Target, Arabidopsis thaliana exosome complex component RRP4 homolog (RRP4): MVMRKLQLPLSQTQKVRFERAIERLQSLSSSANSDASVIVTDSIPVNHDDAFLKGHGTSEVDGELLATVCGVVERVDKLVYVRTLRARYKPEVGDIVVGRVIEVAQKRWRVELNFNQDGVLMLSSMNMPDGIQRRRTSVDELNMRNIFVEHDVVCAEVRNFQHDGSLQLQARSQKYGKLEKGQLLKVDPYLVKRSKHHFHYVESLGIDLIIGCNGFIWVGEHVEVRDPMAIDDQKDEEMISSSSTGKEQSHIPLETRQTICRIGNAIRVLSNLGFTVTLEVIMETVNLSNSKNIDIHDMLGSEFHVVVAENEAERRRTKRKK

Starting nanobody (VHH): QVQLVESGGGLVQAGGSLRLSCAASGRTFSYYGMAWFRRAPGKEREFVAAITWSGDSTFYTDSVKGRFTISRDHAKNTVSLQMNSLRPEDTAVYYCAAQSYWLFDYDEYDYWGQGTRVTVSA

Modelled complex:
């Protein structure tokens, strides 16, 4: 069994800084690690006299095996790896999820959600792309590929569980549907907490952020959503016209693309470190990258991971002092 | 600045195989979206295959699905296109391209290579 490896090379000074930050985070936690639990840079005991195979979430530095992710150490024969907790999504009805279409089937789409089975979005369970409520016809069934095709990213809500274990989705609000021209980030579901607010508009940057309960997160250029309650008499045509021109251009301003990528890289760093992913923490990480003059292309490097870990330890210490 | 250099083109008989390689210079390669395009004589440039920066997603045009495989090697800063079961209609100049601020469903690429010629004889 081969586990995916995620490793960060650290210099000696970076290792000391990182270990210090992680020790602070451990000391601020009210709960001790369980027997097999580790956080990044924890030493994983191994028999140095025997060969061992390094698995996911481990790295060997100076003859020590270190955790590079948070989770539970598992040992299979000579393989040592770290399994992240709750690697699969555990659905609840009403969850906001983000997924990727994997099949266009008769009257339905199958959607990948990092669950034991795929999500199923029925044609009858969504609004048509024009926003007009109507009965679905046989023509609509033939034109399903005009709505979603394989690889499309979609936002939906968990409606129900089927007896066969599949997950029934719905998208009957204008805030659900196809997501275009952005980034899909896949983090472990336990890093996302269910809350009242999974749709975020960062107005100062013109960015939409959708934090799916399944650990799939979307970052993209802001798209105006038609809200029937927000439509008034004079603005309806102007607002509808703006929304209906979503295919007008393939070009996104350079500054917007850079912002999306910086936010995406912030989420990737937080995920690699095993930190809970919230709008607040994401934006603090983005701001940190700017204040440290870390280029977007360098954010996934070892130094920025250390900087983020140090910042989180300080942030939690400050909150604890109230 | 990123510079992209393609290699591995040449003449091959129908049914044969070639492996194209694209070497990148510069420090921005490791998380770029990478793609292969091709231009057949008298035709416009068309998309062939793409791979995300992490390597976790690949995309192919319908005419090459199952025959071509895109892959990347971060240690060597390369992206490769394994082309199997080649057909005469695959004859084209193949271009490597990179999108430095990769976005899903966004088709503008910032950097392009010079191209490598592939000729498939009947």
């Amino acid at each position: 069994m081969v586990m995916r490896k995620l490793q960060l090379p650290l210099s000696q000074t970076q290792k000391v800084r990182f270990e210090r930050a992680i020790e602070r985070l451990q000391s601020l936690s009210s709960s001790a690690n369980s027997d097999a639990s580790v956080i990044v840079t924890d030493s994983i005991p191994v028999n140095h006299d025997d060969a061992f195979l390094k698995g996911h979430g481990t790295s060997e530095v100076d003859g020590e095996l270190l955790a590079t992710v948070c989770g539970v150490v598992e040992r299979v024969d000579k393989l040592v790896y770290v399994r992240t907790l709750r690697a699969r999504y555990k659905p609840e009805v009403g969850d906001i999820v983000v997924g990727r279409v994997i099949e266009v089937a008769q009257k339905r789409w199958r959607v990948e959600l990092n669950f034991n089975q795929d999500g199923v979005l029925m044609l009858s369970s969504m609004n048509m792309p024009d926003g007009i409520q109507r009965r679905r016809t046989s023509v609509d069934e033939l034109n399903m590929r005009n709505i979603f095709v394989e690889h499309d990213v979609v936002c939906a809500e968990v409606r129900n569980f089927q007896h066969d274990g599949s997950l029934q989705l719905q998208a009957r609000s204008q805030k659900y549907g196809k997501l275009e021209k952005g980034q899909l980030l896949k983090v472990d579901p336990y890093l996302v907490k269910r809350s009242k607010h999974h749709f975020h508009y960062v107005e100062s940057l013109g960015i939409d952020l959708i934090i799916g309960c399944n650990g799939f997160i979307w970052v993209g250029e802001h798209v105006e959503v038609r809200d029937p309650m927000a439509i008034d008499d004079q603005k309806d045509e102007e607002m509808i016209s703006s929304s209906s021109t979503g295919k007008e251009q393939s070009h996104i301003p350079l500054e917007t693309r850079q912002t999306i990528c910086r936010i995406g890289n912030a989420i990737r760093v937080l995920s690699n470190l095993g930190f809970t992913v919230t709008l607040e923490v994401i934006m603090e990480t983005v701001n940190l990258s700017n204040s440290k003059n870390i280029d977007i292309h360098d954010m996934l490097g070892s130094e920025f991971h250390v900087v983020v870990a140090e910042n989180e330890a300080e942030r939690r210490r400050t909150k604890r002092k109230k | 600045q990123v510079q992209l250099v393609e290699s591995g083109g040449g003449l091959v008989q129908a049914g044969g195989s070639l492996r194209l390689s694209c070497a990148a210079s510069g420090r921005t390669f490791s998380y770029y979206g990478m793609a292969w395009f091709r231009r057949a004589p008298g035709k416009e440039r068309e998309f062939v295959a793409a791979i995300t920066w992490s390597g976790d997603s690949t995309f192919y045009t319908d005419s090459v699905k199952g025959r071509f495989t895109i892959s990347r090697d971060h240690a060597k800063n390369t992206v490769s296109l394994q082309m199997n079961s080649l057909r005469p209609e695959d004859t084209a100049v193949y271009y490597c391209a990179a999108q430095s601020y990769w976005l899903f469903d966004y088709d503008e690429y910032d950097y392009w290579g010079q191209g490598t010629r592939v000729t498939v004889s009947a």

The site on RRP4 combined strand residues, including His151, Val153, Glu180 to Leu184 and Trp218, with a loop at Ser250 to Ile252 and helices bearing Arg257, Cys261 and His297. The nanobody's CDR3 reached all three regions, while CDR1 lay against His297 and CDR2 met His151 and Arg268. Numbering is sequential along each chain, not by an antibody scheme. All structures and outcomes described here were computed, and none was measured experimentally.

## Variant 1

Ser57Tyr + Asp105Gly ranked far better than the starting design and became the current lead. In CDR2, Ser57 had no stable partner, whereas tyrosine rested against target Arg100 and hydrogen-bonded to target Lys186. In CDR3, glycine removed a carboxylate that had sat near target Glu180. Both the new contacts and the relief of charge repulsion plausibly helped.

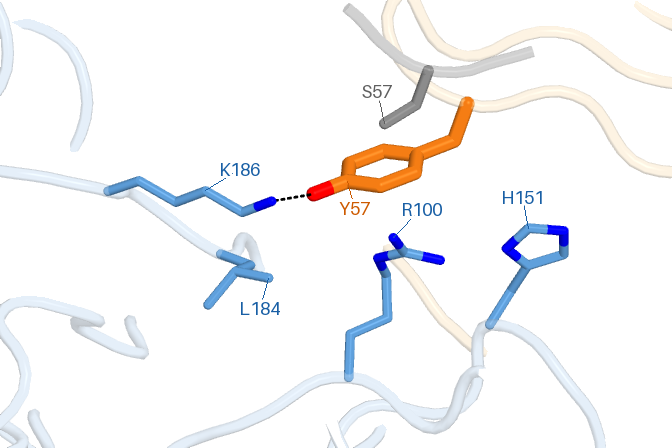
Ser57Tyr is shown with the old side chain gray, the new one orange, and target Arg100, His151, Leu184 and Lys186 blue. Each close-up shows one of several predicted models, with close polar atoms joined by dashes; a bond that most other predictions lack is treated as absent in the text.

## Variant 2

Tyr57Ser + Gly105Ser + Asp107Ser was predicted to weaken binding greatly relative to the current lead. It removed the tyrosine that engaged target Arg100 and Lys186, while binder Asp107 had held no lasting contact. The complex could not be modelled with confidence, leaving no new contacts to interpret.

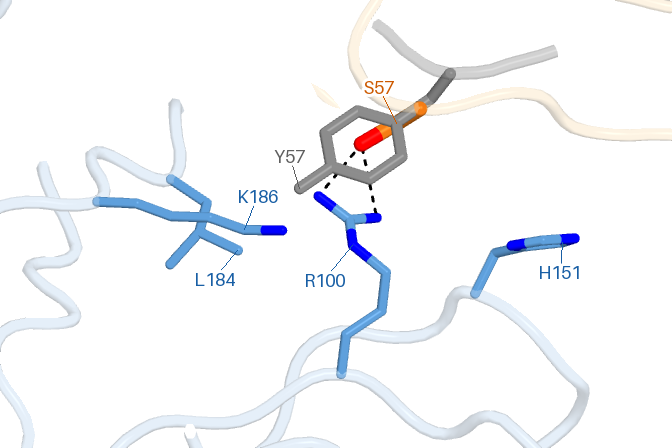
Tyr57Ser is shown with target Arg100, His151, Leu184 and Lys186.

## Variant 3

Tyr57Trp + Trp102Leu + Tyr106Trp ranked worse than the current lead, and the nanobody docked differently. Trp57 met target Leu184 and Phe216, and Leu102 lay along target Gly182 to Leu184. In CDR3, position 106 exchanged hydrogen bonds to target His251 and Ile252 for packing against His151. Losing that anchor may have encouraged the shift.

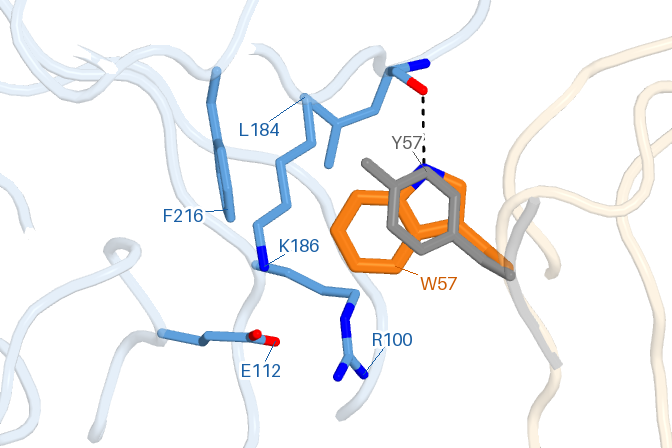
Tyr57Trp is shown, the old binder overlaid on the new pose, with target Arg100, Glu112, Leu184, Lys186 and Phe216.

## Variant 4

Tyr57Ser + Gly105Thr + Asp107Ser was computed to be strongly unfavorable. Ser57 only grazed target Arg100 and His151. Thr105 hydrogen-bonded to the backbone of target Lys181, but neighboring binder Phe104 lost target Leu184, and binder Tyr101 lost its bond to target His297. A branched side chain at 105 may have disturbed the seating of CDR3.

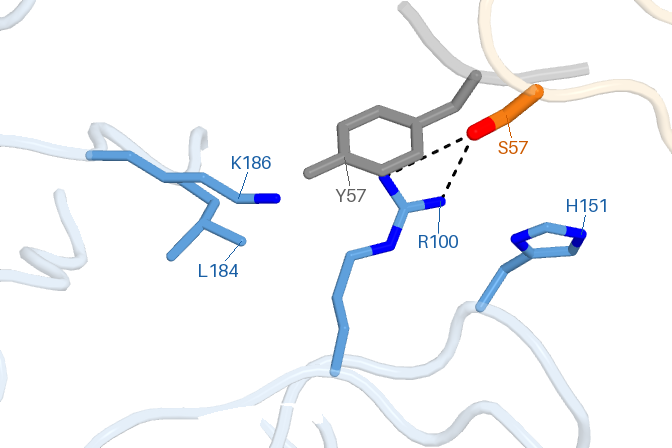
Tyr57Ser appears beside target Arg100, His151, Leu184 and Lys186.

## Variant 5

Trp53Thr + Tyr101Val + Tyr106Leu was predicted to impair binding severely. CDR2 position 53 lost target Arg268. Tyr101 had spanned target Leu254, Arg257, Gln258, Cys261 and Ile296 and bonded to His297, but valine reached only Arg257 and Cys261. Leu106 kept some packing without tyrosine's hydrogen bonds. The smaller side chains probably covered this surface less well.

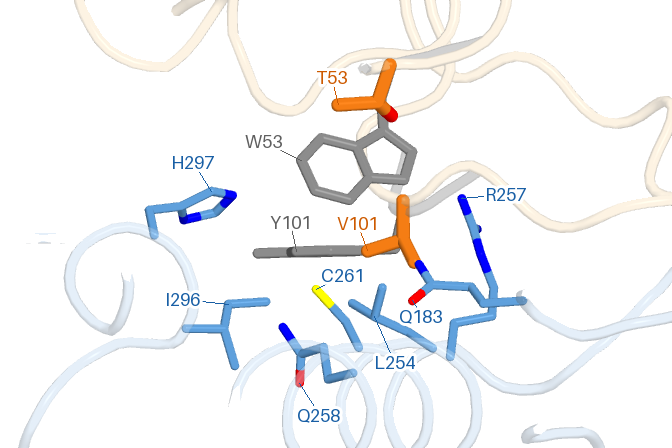
Tyr101Val and Trp53Thr are shown with target Gln183, Leu254, Arg257, Gln258, Cys261, Ile296 and His297.

## Variant 6

Tyr57Ser + Asp107Ser ranked worse than the current lead. Ser57 hydrogen-bonded to target Arg100 but lacked the ring's packing and the bond to target Lys186, and position 107 remained unengaged. Variants 2 and 4 differed from this one only at binder position 105 and fell further, suggesting that glycine's small size or backbone freedom mattered there.

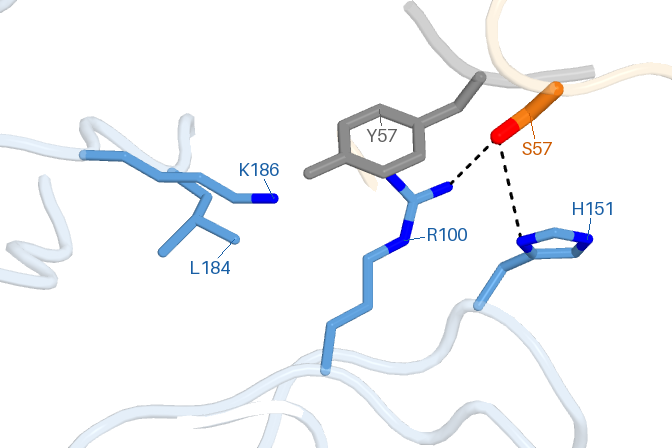
Target Arg100, His151, Leu184 and Lys186 are drawn around Tyr57Ser.

## Variant 7

Thr52Ser + Trp53Asp + Phe59Tyr + Ser100Glu + Tyr111Ser was predicted to boost binding greatly, and all five replacements entered the current lead. In CDR3, Glu100 kept the backbone hydrogen bond to target Arg257, and its longer side chain reached target Leu254. Tyr59 retained packing against target His151, now joined by binder Tyr57. Asp53 gave up target Arg268, and positions 52 and 111 made no stable contact before or after. The added packing may have contributed, but no replacement was tested alone.

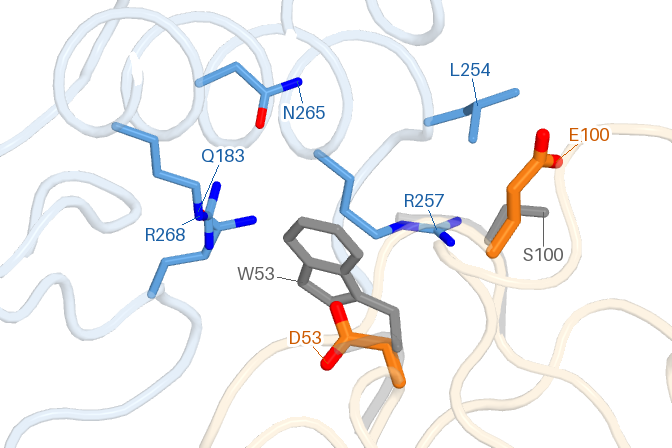
Ser100Glu and Trp53Asp are shown with target Gln183, Leu254, Arg257, Asn265 and Arg268.

## Variant 8

Ala98Arg ranked far worse than the current lead. Neither residue, at the base of CDR3, engaged the target, yet CDR1 rearranged: Thr28 lost target His297, and Tyr31 traded target Cys261 and Asn265 for Leu300 and the His297 backbone. The bulky arginine probably acted indirectly, by displacing the loops.

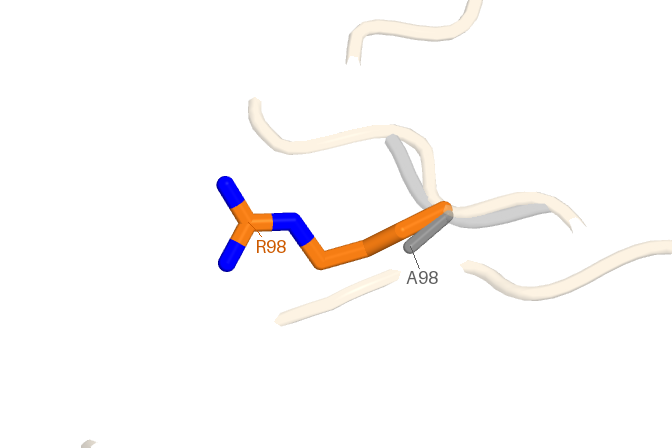
Ala98Arg is shown, the old binder overlaid on the new pose, with no target residue near enough to draw.

## Variant 9

Ser30Arg + Gly33Ala was predicted to diminish binding. Neither CDR1 position held a target contact before or after, although binder Glu100 lost its packing against target Leu254. The contacts offered little further explanation.

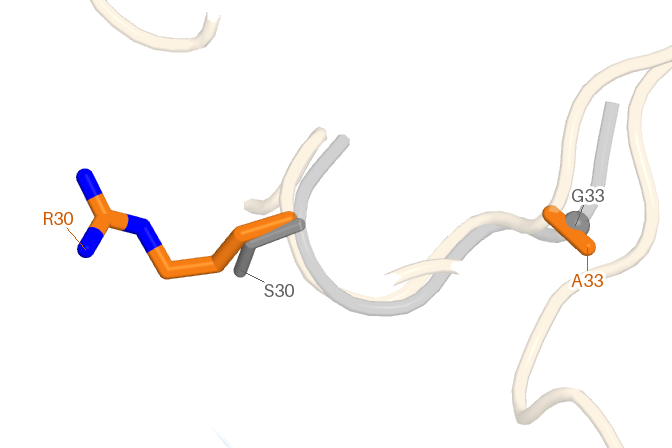
Ser30Arg and Gly33Ala are shown, with no target residue close enough to include.

## Variant 10

Tyr57Asn + Phe104Leu was computed to be unfavorable. In CDR3, Leu104 preserved the backbone hydrogen bonds to target Lys181 and Gly182 and the packing against Val153 and Trp218, but no longer reached Gln183 or Leu184. Asn57 lost target Arg100 and only brushed His151, which binder Tyr59 also left. Removing either ring could have accounted for the decline.

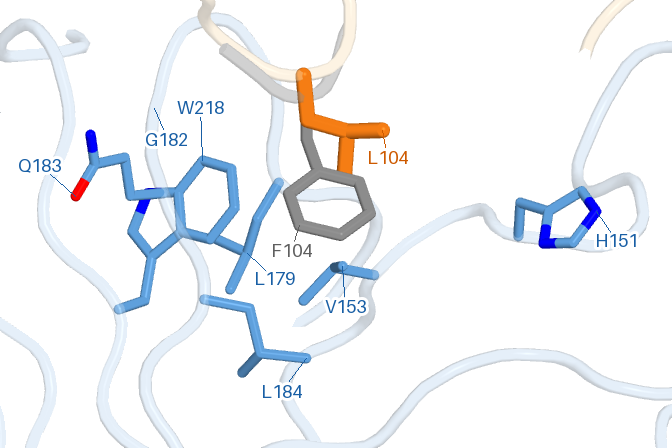
Phe104Leu is shown with target His151, Val153, Leu179, Gly182, Gln183, Leu184 and Trp218.

## Variant 11

Glu100Gln + Asp107Ser was predicted to strengthen binding slightly and became the current lead. Like glutamate, Gln100 lay against target Leu254 and bonded through its backbone to target Arg257, while position 107 still had no stable partner. Two negative charges were removed, but the unchanged contacts did not explain the small gain.

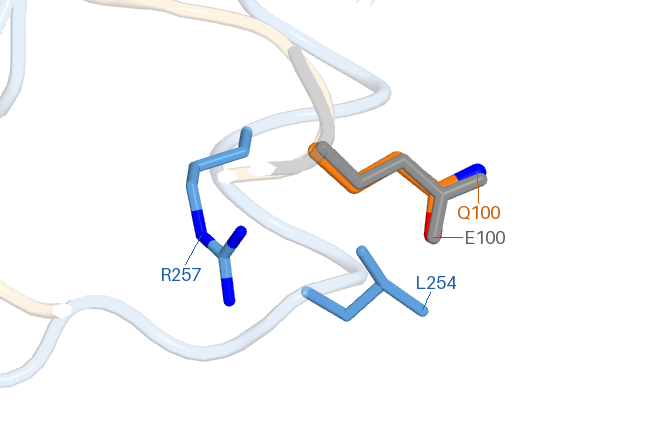
Glu100Gln is shown with target Leu254 and Arg257.

## Variant 12

Tyr31Gln ranked far worse than the current lead. This CDR1 tyrosine had packed against target Cys261 and His297 and hydrogen-bonded to Asn265. Glutamine instead bonded to the backbone of target Ile296 and His297, and binder Tyr57, Gln100 and Tyr101 all lost contacts. This single replacement suggested that the ring and its hydroxyl helped seat the wider interface.

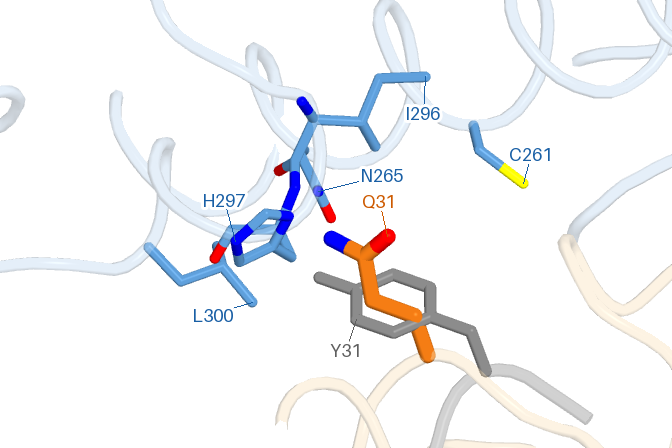
Tyr31Gln is shown with target Cys261, Asn265, Ile296, His297 and Leu300.

## Variant 13

For Thr58His + Trp102Asp + Tyr106Phe, binding was predicted to weaken sharply. Without a hydroxyl, Phe106 lost the hydrogen bonds to target His251 and the Ile252 backbone. Asp102 made a backbone hydrogen bond to target Gln183, and position 58 remained marginal. Binder Tyr31 again left target Cys261 and Asn265. The missing hydroxyl was a plausible cause, though it was not isolated.

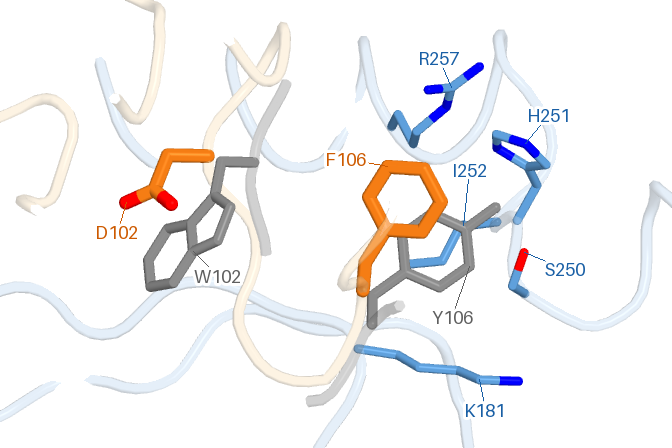
Tyr106Phe and Trp102Asp are shown with target Lys181, Ser250, His251, Ile252 and Arg257.

## Variant 14

Asp56Glu + Gln100Ala ranked about level with the current lead, which was retained. In CDR2, Glu56 just reached target Lys186. Ala100 lost target Leu254 but kept the backbone bond to Arg257, suggesting that side-chain packing here was dispensable and weakening it as an explanation for variant 7.

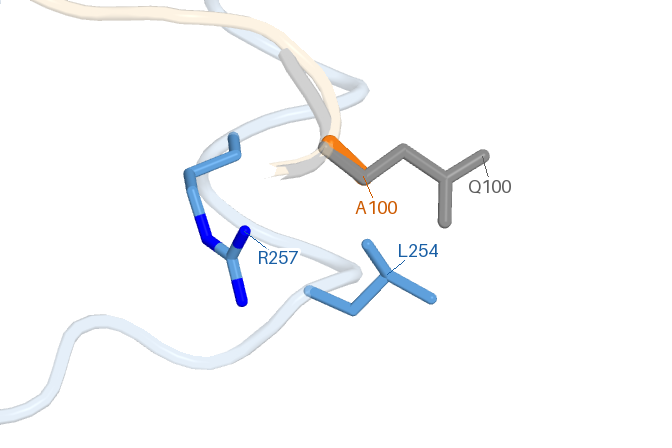
Gln100Ala is shown with target Leu254 and Arg257.

## Final design and target preferences

Variant 11 was the best overall and ranked far better than the start, with a confidently predicted interface. It carried Thr52Ser + Trp53Asp + Ser57Tyr + Phe59Tyr + Ser100Gln + Asp105Gly + Asp107Ser + Tyr111Ser.

Final nanobody: QVQLVESGGGLVQAGGSLRLSCAASGRTFSYYGMAWFRRAPGKEREFVAAISDSGDYTYYTDSVKGRFTISRDHAKNTVSLQMNSLRPEDTAVYYCAAQQYWLFGYSEYDSWGQGTRVTVSA

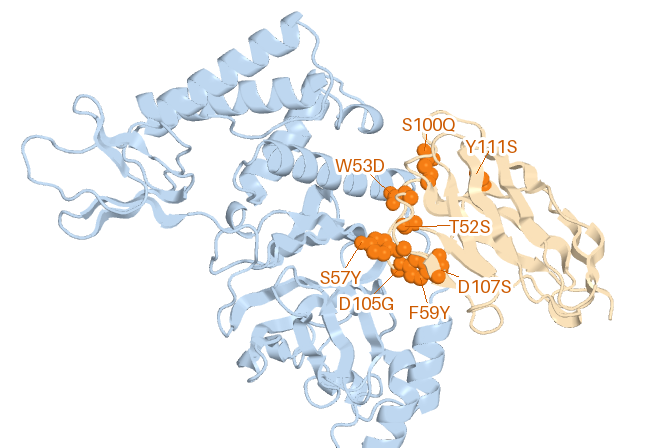
The final complex is shown with the target pale blue, the binder pale orange and side chains that differ from the start as orange spheres.

The predictions favored aromatic binder residues across the site: Tyr31 at target Cys261 and Asn265, Tyr57 at target Arg100 and His151, Tyr101 along the helices, Phe104 at target Val153, Leu184 and Trp218, and Tyr106 hydrogen-bonded to target His251 and Ile252. Of these, only Tyr31 was tested alone. Binder Leu103 against target Ile260 and the salt bridge from binder Asp110 to target Arg257 were present at both start and finish but were never varied.

The predictions also favored glycine at binder position 105, near target Glu180, and tolerated several side chains at binder position 100, whose hydrogen bond came from the backbone. They disfavored serine or threonine at 105, arginine at 98, and variants that replaced the interface aromatics above, even when new hydrogen bonds formed in exchange.